Student: The target, a response regulatory domain-containing protein from Actinomycetes, has a lone tryptophan in a loop beside the binding site. A 74-residue minibinder lays a helix and a strand against that site.

Target: MTIRVVLADDQPLVRSGLRVLMADHPDLEVVGEAATGTEAVQLVTEVAPHVAVMDIRMPGMDGIEATRLITDGPATTRVLILTTFDEDERLRRSGRGFSWPARTRGASPCAPPR

Starting binder: MSMKKYLESLKRVIEIAFEIYRRIRGSPRWEKIVAMLPTMTLDDNGNLISWRIELRDRNGEIVDEVSNEDLQAQ

In silico complex, binder last:
Amino acid sequence: MTIRVVLADDQPLVRSGLRVLMADHPDLEVVGEAATGTEAVQLVTEVAPHVAVMDIRMPGMDGIEATRLITDGPATTRVLILTTFDEDERLRRSGRGFSWPARTRGASPCAPPR
Amino acid sequence: MSMKKYLESLKRVIEIAFEIYRRIRGSPRWEKIVAMLPTMTLDDNGNLISWRIELRDRNGEIVDEVSNEDLQAQ
């Protein structure tokens, strides 16, 4: 079974590397590419891929917001969320990877009950 | 750490994420999973020490996770 994939990243070098990765796997097919979160949401709506590889940092709408819109919508697309290269040093020093915000601003987990 | 080594480690984790997707696709048990979030621990040279992929629902809650230790146990 072919897995239809959309690549969403504003960095051409990263997108090219991901395209090469997908080409090495015959069951993965790149069916579209986007450079902004808005383009990614629109593309996912139009193409209904199985997986969107979504970079978090993109101009305009970021990948977190784009992921929320996709997963709240009618598509059954699953999102593979990536951090950007410029967060690399912070992730390495912290020993933590990227994490998804759990909720909207008004319900932040950073405001614990007292 | 070099950009090349970082990208090599990232590609490896992305490949693992697609292996996980292949296991969960079409499964009613895992229908609620909408996002996969990889976490990597790299050494100073960019070599992959460990990885974790969180499987999250539409509320952003972690439903399950897979790590390099879990794959070795298979």

What kind of evidence do we have?

Tutor: The complexes are computer models, so structures and binding outcomes alike are predicted rather than measured. Each step mutates the running best, initially the starting binder.

Student: With Lys11 to Phe, Trp30 to Ala and Thr39 to Val, is the binder predicted to be stronger or weaker?

Tutor: Stronger, so all three carry forward. The pose shifts, and helix position 11 trades target Leu21 for Leu18 while staying against Gly17, plausibly a good setting for a nonpolar ring. Ala30 keeps the backbone hydrogen bond to target Arg78, and Val39 has no lasting contact. No single mutation can claim the credit.

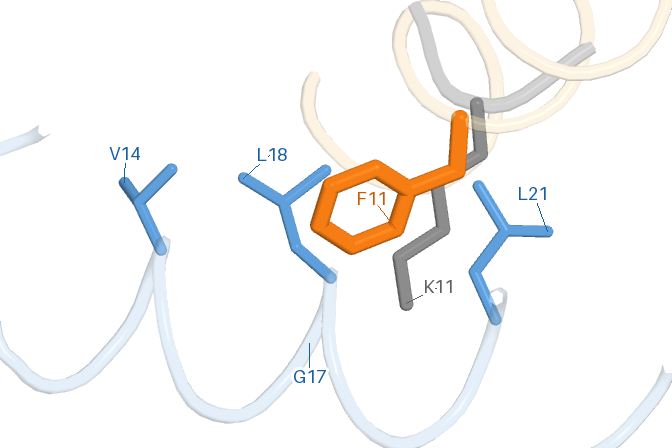
Lys11 to Phe near target Gly17, Leu18 and Leu21, with the old side chain gray, the new orange and target residues blue. Only one of the repeated predictions is pictured each time, with dashes for its possible hydrogen bonds; the text counts only contacts that most of the models share.

Student: Is the Phe18 to Met variant predicted to bind more strongly?

Tutor: No, it appears comparable. This helix position keeps target Leu28 and Val51, gains Ile3, and loses Val5, Met22, Val53 and Leu80. Flexible methionine seems an adequate hydrophobic substitute.

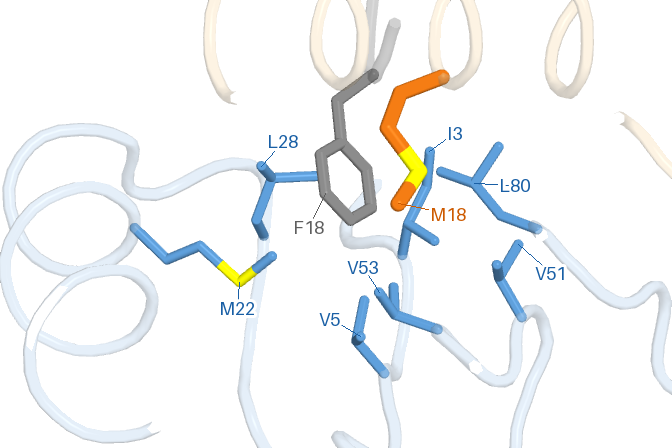
Phe18 to Met among target Ile3, Val5, Leu28 and Val51.

Student: Do Phe11 to Ala, Ala17 to Gln and Ile24 to Phe help or hurt?

Tutor: They hurt predicted binding. Ala11 gives up target Gly17 and Leu18, and Phe24 loses target Arg78. Lost packing may outweigh Gln17's new hydrogen bond to the backbone of target Ile81.

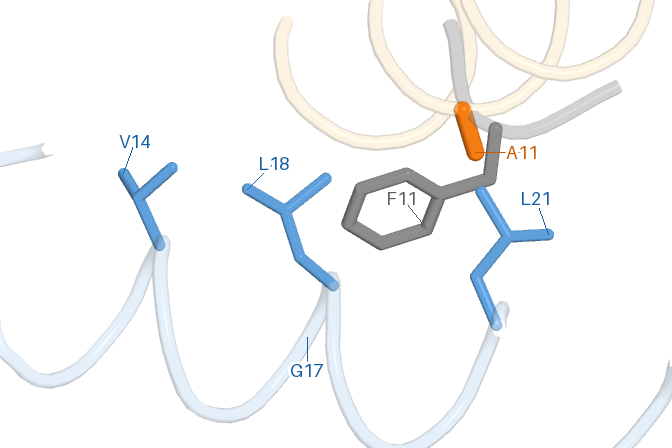
Phe11 to Ala near target Gly17, Leu18 and Leu21.

Student: If Pro38 to Ala were the only difference, would predicted binding remain the same?

Tutor: No, it would increase, making this the running best. Proline rests against target Leu80 but has no backbone NH to donate. Alanine forms backbone hydrogen bonds with target Ile81 and Thr83 as the pose shifts, and that longer strand pairing probably explains the gain.

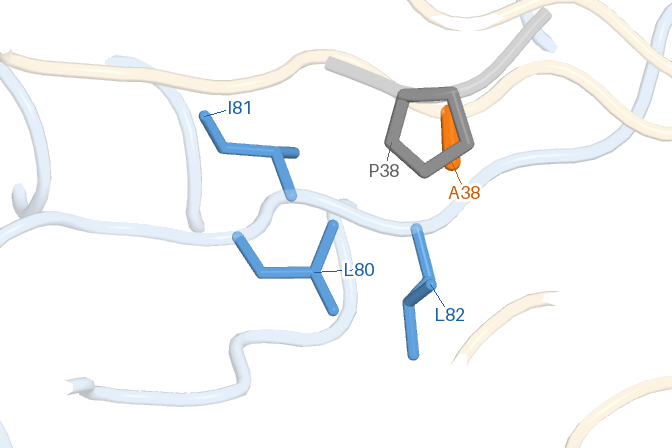
Pro38 to Ala beside target Leu80, Ile81 and Leu82.

Student: True or false: Glu15 to Arg, Val34 to Ile and Arg52 to His weaken predicted binding.

Tutor: False; it holds level. Arg15 loses the hydrogen bond to target His25. His52 drops a salt bridge with target Asp88 but also escapes the like charge of Arg92, perhaps an even trade. Ile34 preserves valine's contacts.

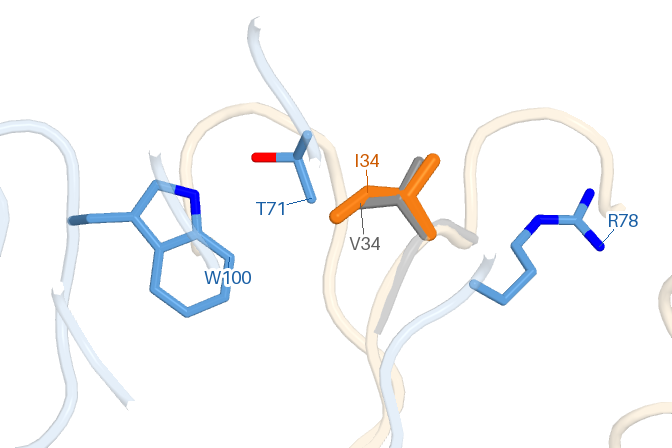
Val34 to Ile near target Thr71, Arg78 and Trp100.

Student: Do Phe11 to Ser, Arg52 to Glu and Ile62 to Phe give a stronger or weaker binder?

Tutor: Neither, by prediction. Ser11 keeps target Leu21 but loses Leu18, Met22 and His25. In a shifted pose, Glu52 swaps target Asp88 for salt bridges with Arg90 and Arg93, and Phe62 reaches target Arg96, possibly compensating.

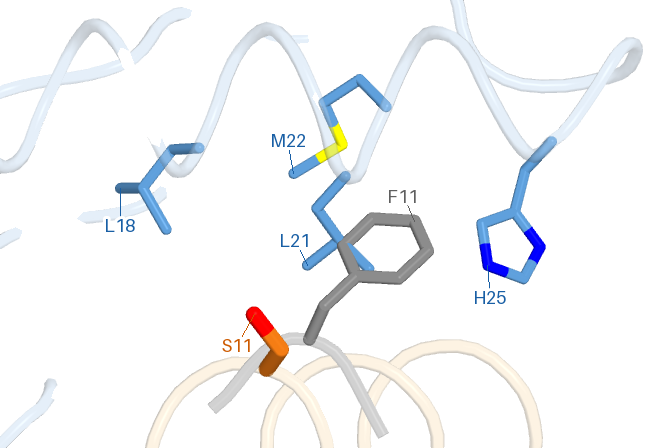
Phe11 to Ser near target Leu18, Leu21, Met22 and His25.

Student: Is Glu15 to Pro expected to strengthen binding?

Tutor: No, it looks comparable. Proline still touches target His25 without hydrogen bonding, so that bond seems dispensable, although proline usually strains a helix.

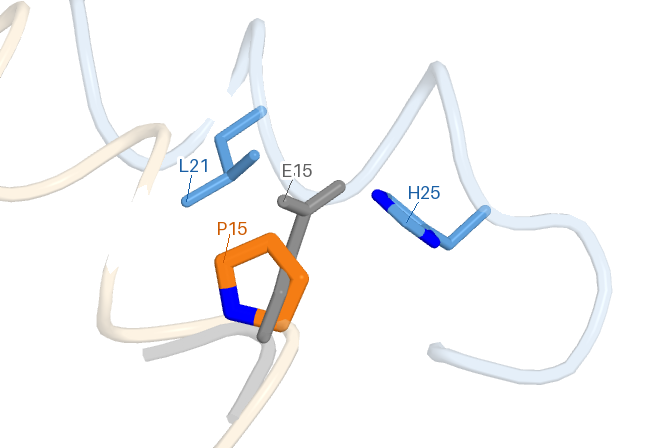
Glu15 to Pro near target Leu21 and His25.

Student: Do Asn59 to Gln and Gly60 to Phe help or hurt?

Tutor: They hurt greatly in the prediction, which finds no reliable binding arrangement. The original loop residues only graze target Trp100 and Pro101, so contacts explain little. The loop may need glycine's flexibility.

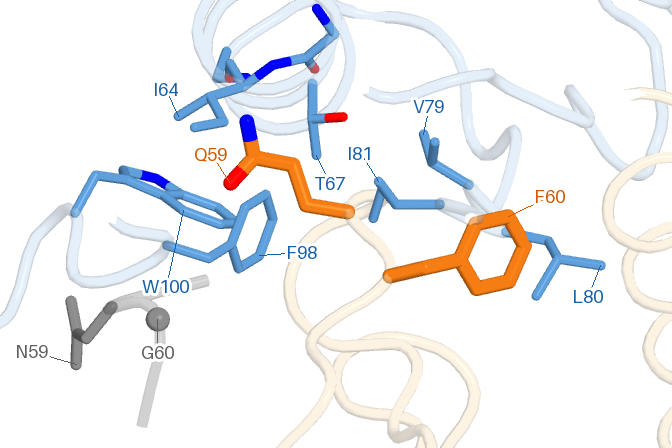
Asn59 to Gln and Gly60 to Phe, overlaid on the earlier pose, with target Ile81, Phe98 and Trp100.

Student: With Ala30 to Pro alone, would predicted binding stay the same?

Tutor: Yes. The loop's hydrogen bond to target Arg78 survives, as it can when the backbone supplies it.

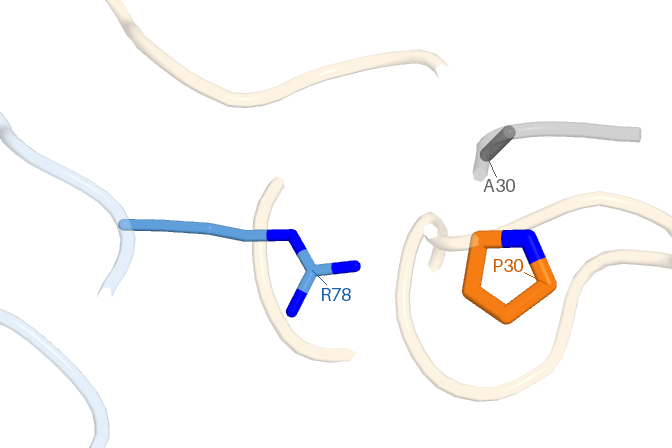
Ala30 to Pro beside target Arg78.

Student: True or false: Arg22 to Met, Val34 to Tyr and Asn59 to Ile lower predicted affinity.

Tutor: True. Met22 exchanges a salt bridge with target Asp27 for packing against Ile3, and binder Tyr21 and Ile24 lose target Arg78. Tyr34 keeps valine's contacts, while Ile59 gains a backbone hydrogen bond to target Trp100. The lost salt bridge is a suspect, but is not isolated.

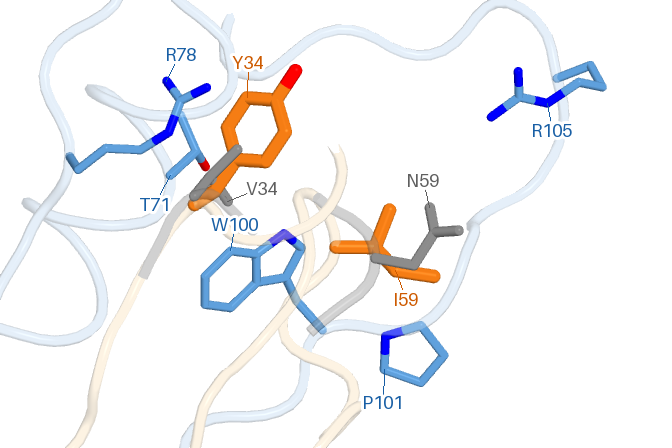
Val34 to Tyr and Asn59 to Ile near target Thr71, Arg78 and Trp100.

Student: Which better describes the Arg58 to Phe variant, stronger or weaker?

Tutor: Neither; predicted binding is equivalent. This loop position loses its hydrogen bond to the backbone of target Thr71 and merely brushes Trp100, suggesting the bond adds little.

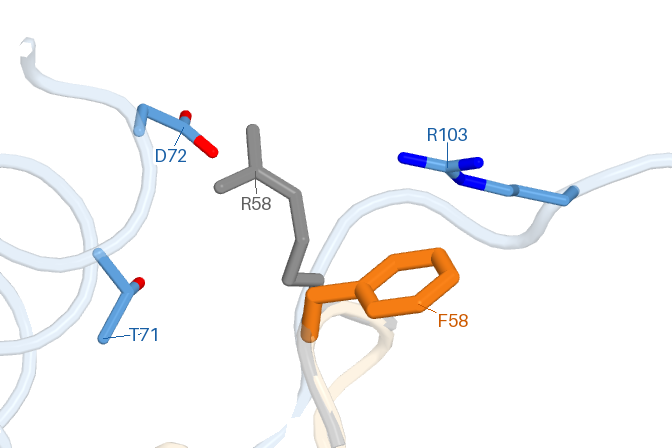
Arg58 to Phe near target Thr71, Asp72 and Arg103.

Student: Are Phe18 to Met and Arg25 to Glu predicted to tighten binding?

Tutor: No, it appears similar. Met18 gives up target Val5 and Val53. Glu25 leaves target Ile3 for a salt bridge with Arg78, a charge match that brings no net gain here.

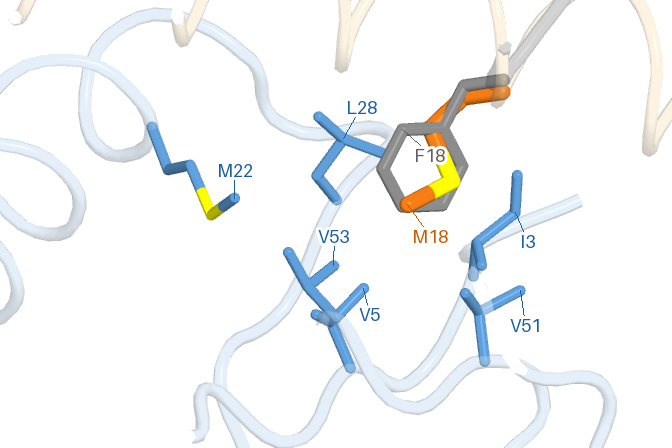
Phe18 to Met among target Val5, Leu28, Val51 and Val53.

Student: Do Ala17 to Arg, Ala30 to Gly and Leu42 to Phe help or hurt?

Tutor: They hurt predicted binding badly. Gly30 keeps its backbone bond, and Phe42 loses only a faint touch on target Thr84. Arg17 stays against target Leu80 and bonds to Ile81's backbone, as Gln17 does. Long polar side chains may crowd this hydrophobic spot, though neither is tried alone.

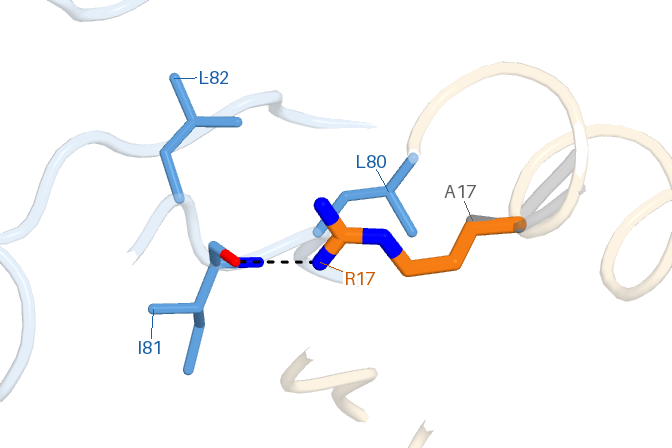
Ala17 to Arg beside target Leu80, Ile81 and Leu82.

Student: With Phe18 to Met and Ala35 to Val, would predicted binding remain the same?

Tutor: No, it would rise, and both join the running best. Met18 retains target Ile3, Leu28 and Val51, while position 35 moves from target Trp100 to Ile81. Branched valine suits a strand, and Met18's earlier neutrality hints that valine contributes, without proving it.

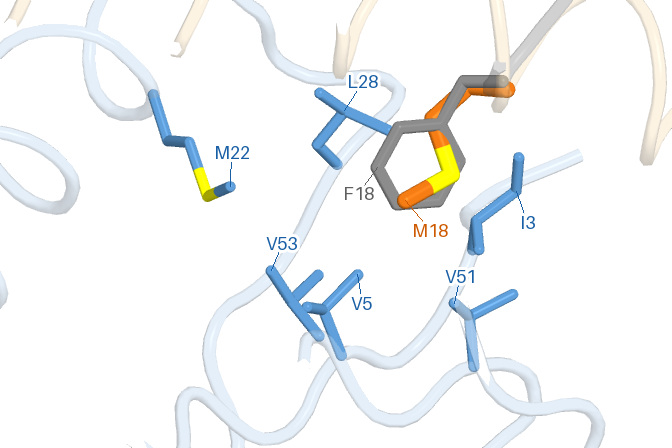
Phe18 to Met among target Ile3, Leu28, Val51 and Val53.

Student: True or false: Leu10 to Gly and Val35 to Thr weaken predicted binding.

Tutor: False; it is about as strong. Threonine, shaped like valine, still meets target Ile81. Gly10 loses target Leu18 and most contact with Leu82, but binder Val13 and Met40 now reach Leu82, perhaps filling in.

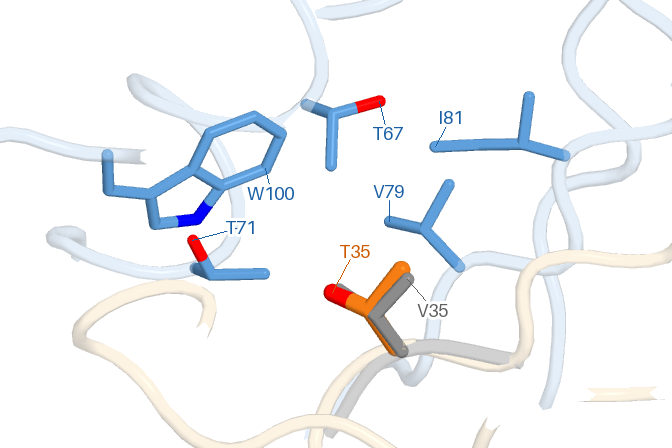
Val35 to Thr near target Val79, Ile81 and Trp100.

Student: Is the Ile24 to Val variant stronger or weaker?

Tutor: Neither, in the model. The shorter helix side chain still lies against target Arg78.

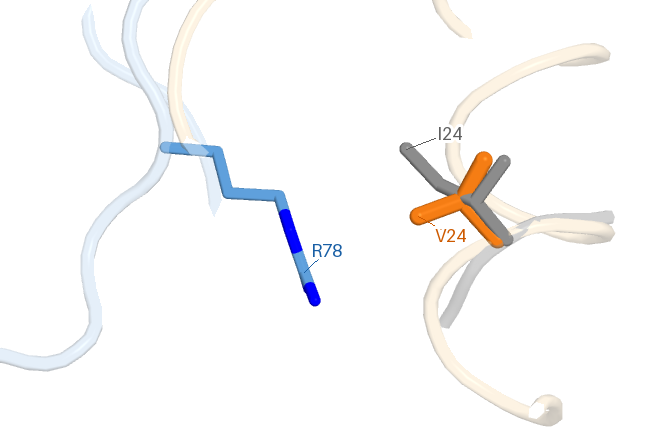
Ile24 to Val beside target Arg78.

Student: Are Glu8 to Arg and Val35 to Ala predicted to improve binding?

Tutor: No, it appears comparable. Position 8 hardly reaches target Leu21 either way, and Ala35 returns from target Ile81 to Trp100. That casts doubt on valine alone explaining the earlier gain.

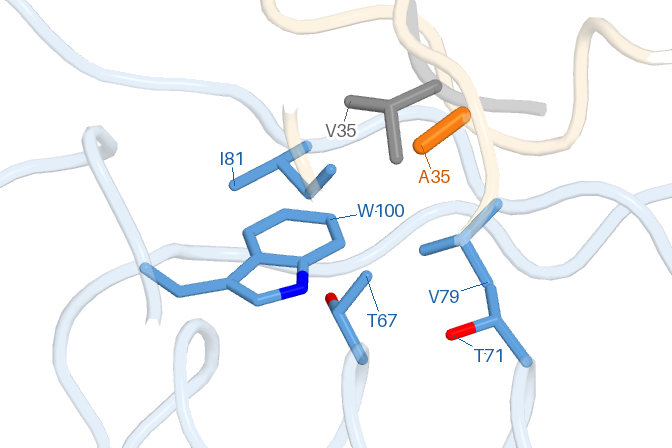
Val35 to Ala near target Val79, Ile81 and Trp100.

Student: Which design is best overall?

Tutor: The one carrying Lys11 to Phe, Phe18 to Met, Trp30 to Ala, Ala35 to Val, Pro38 to Ala and Thr39 to Val. It is predicted to bind far better than the start, with a confidently modeled interface.

Final binder: MSMKKYLESLFRVIEIAMEIYRRIRGSPRAEKIVVMLAVMTLDDNGNLISWRIELRDRNGEIVDEVSNEDLQAQ

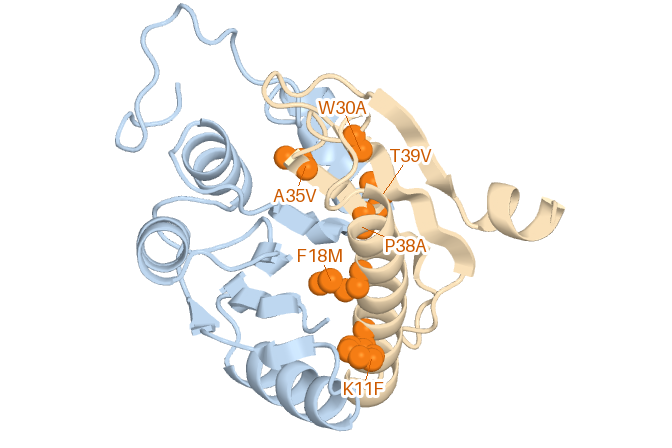
The final complex, target pale blue and binder pale orange, with side chains that differ from the start as orange spheres.

Student: What does this target want from a binder?

Tutor: The predictions favor a strand whose backbone, at binder positions 34, 36, 38 and 40, pairs with target Val79, Ile81, Thr83 and Phe85. The clearest lesson is to avoid proline at 38. Valine, threonine and alanine all fit at 35.

On the helix, they favor nonpolar side chains at 11, 14 and 18 against the patch formed by target Leu18, Met22, Leu28 and Val51, though serine at 11 is tolerated alongside other mutations. Binder Tyr21 covers target Val51 and Arg78, and Arg22 pairs with target Asp27. Positions 15, 30 and 58 are forgiving. On evidence from combined mutations only, avoid long polar residues at 17, removing the charge at 22, and enlarging Asn59 and Gly60 together.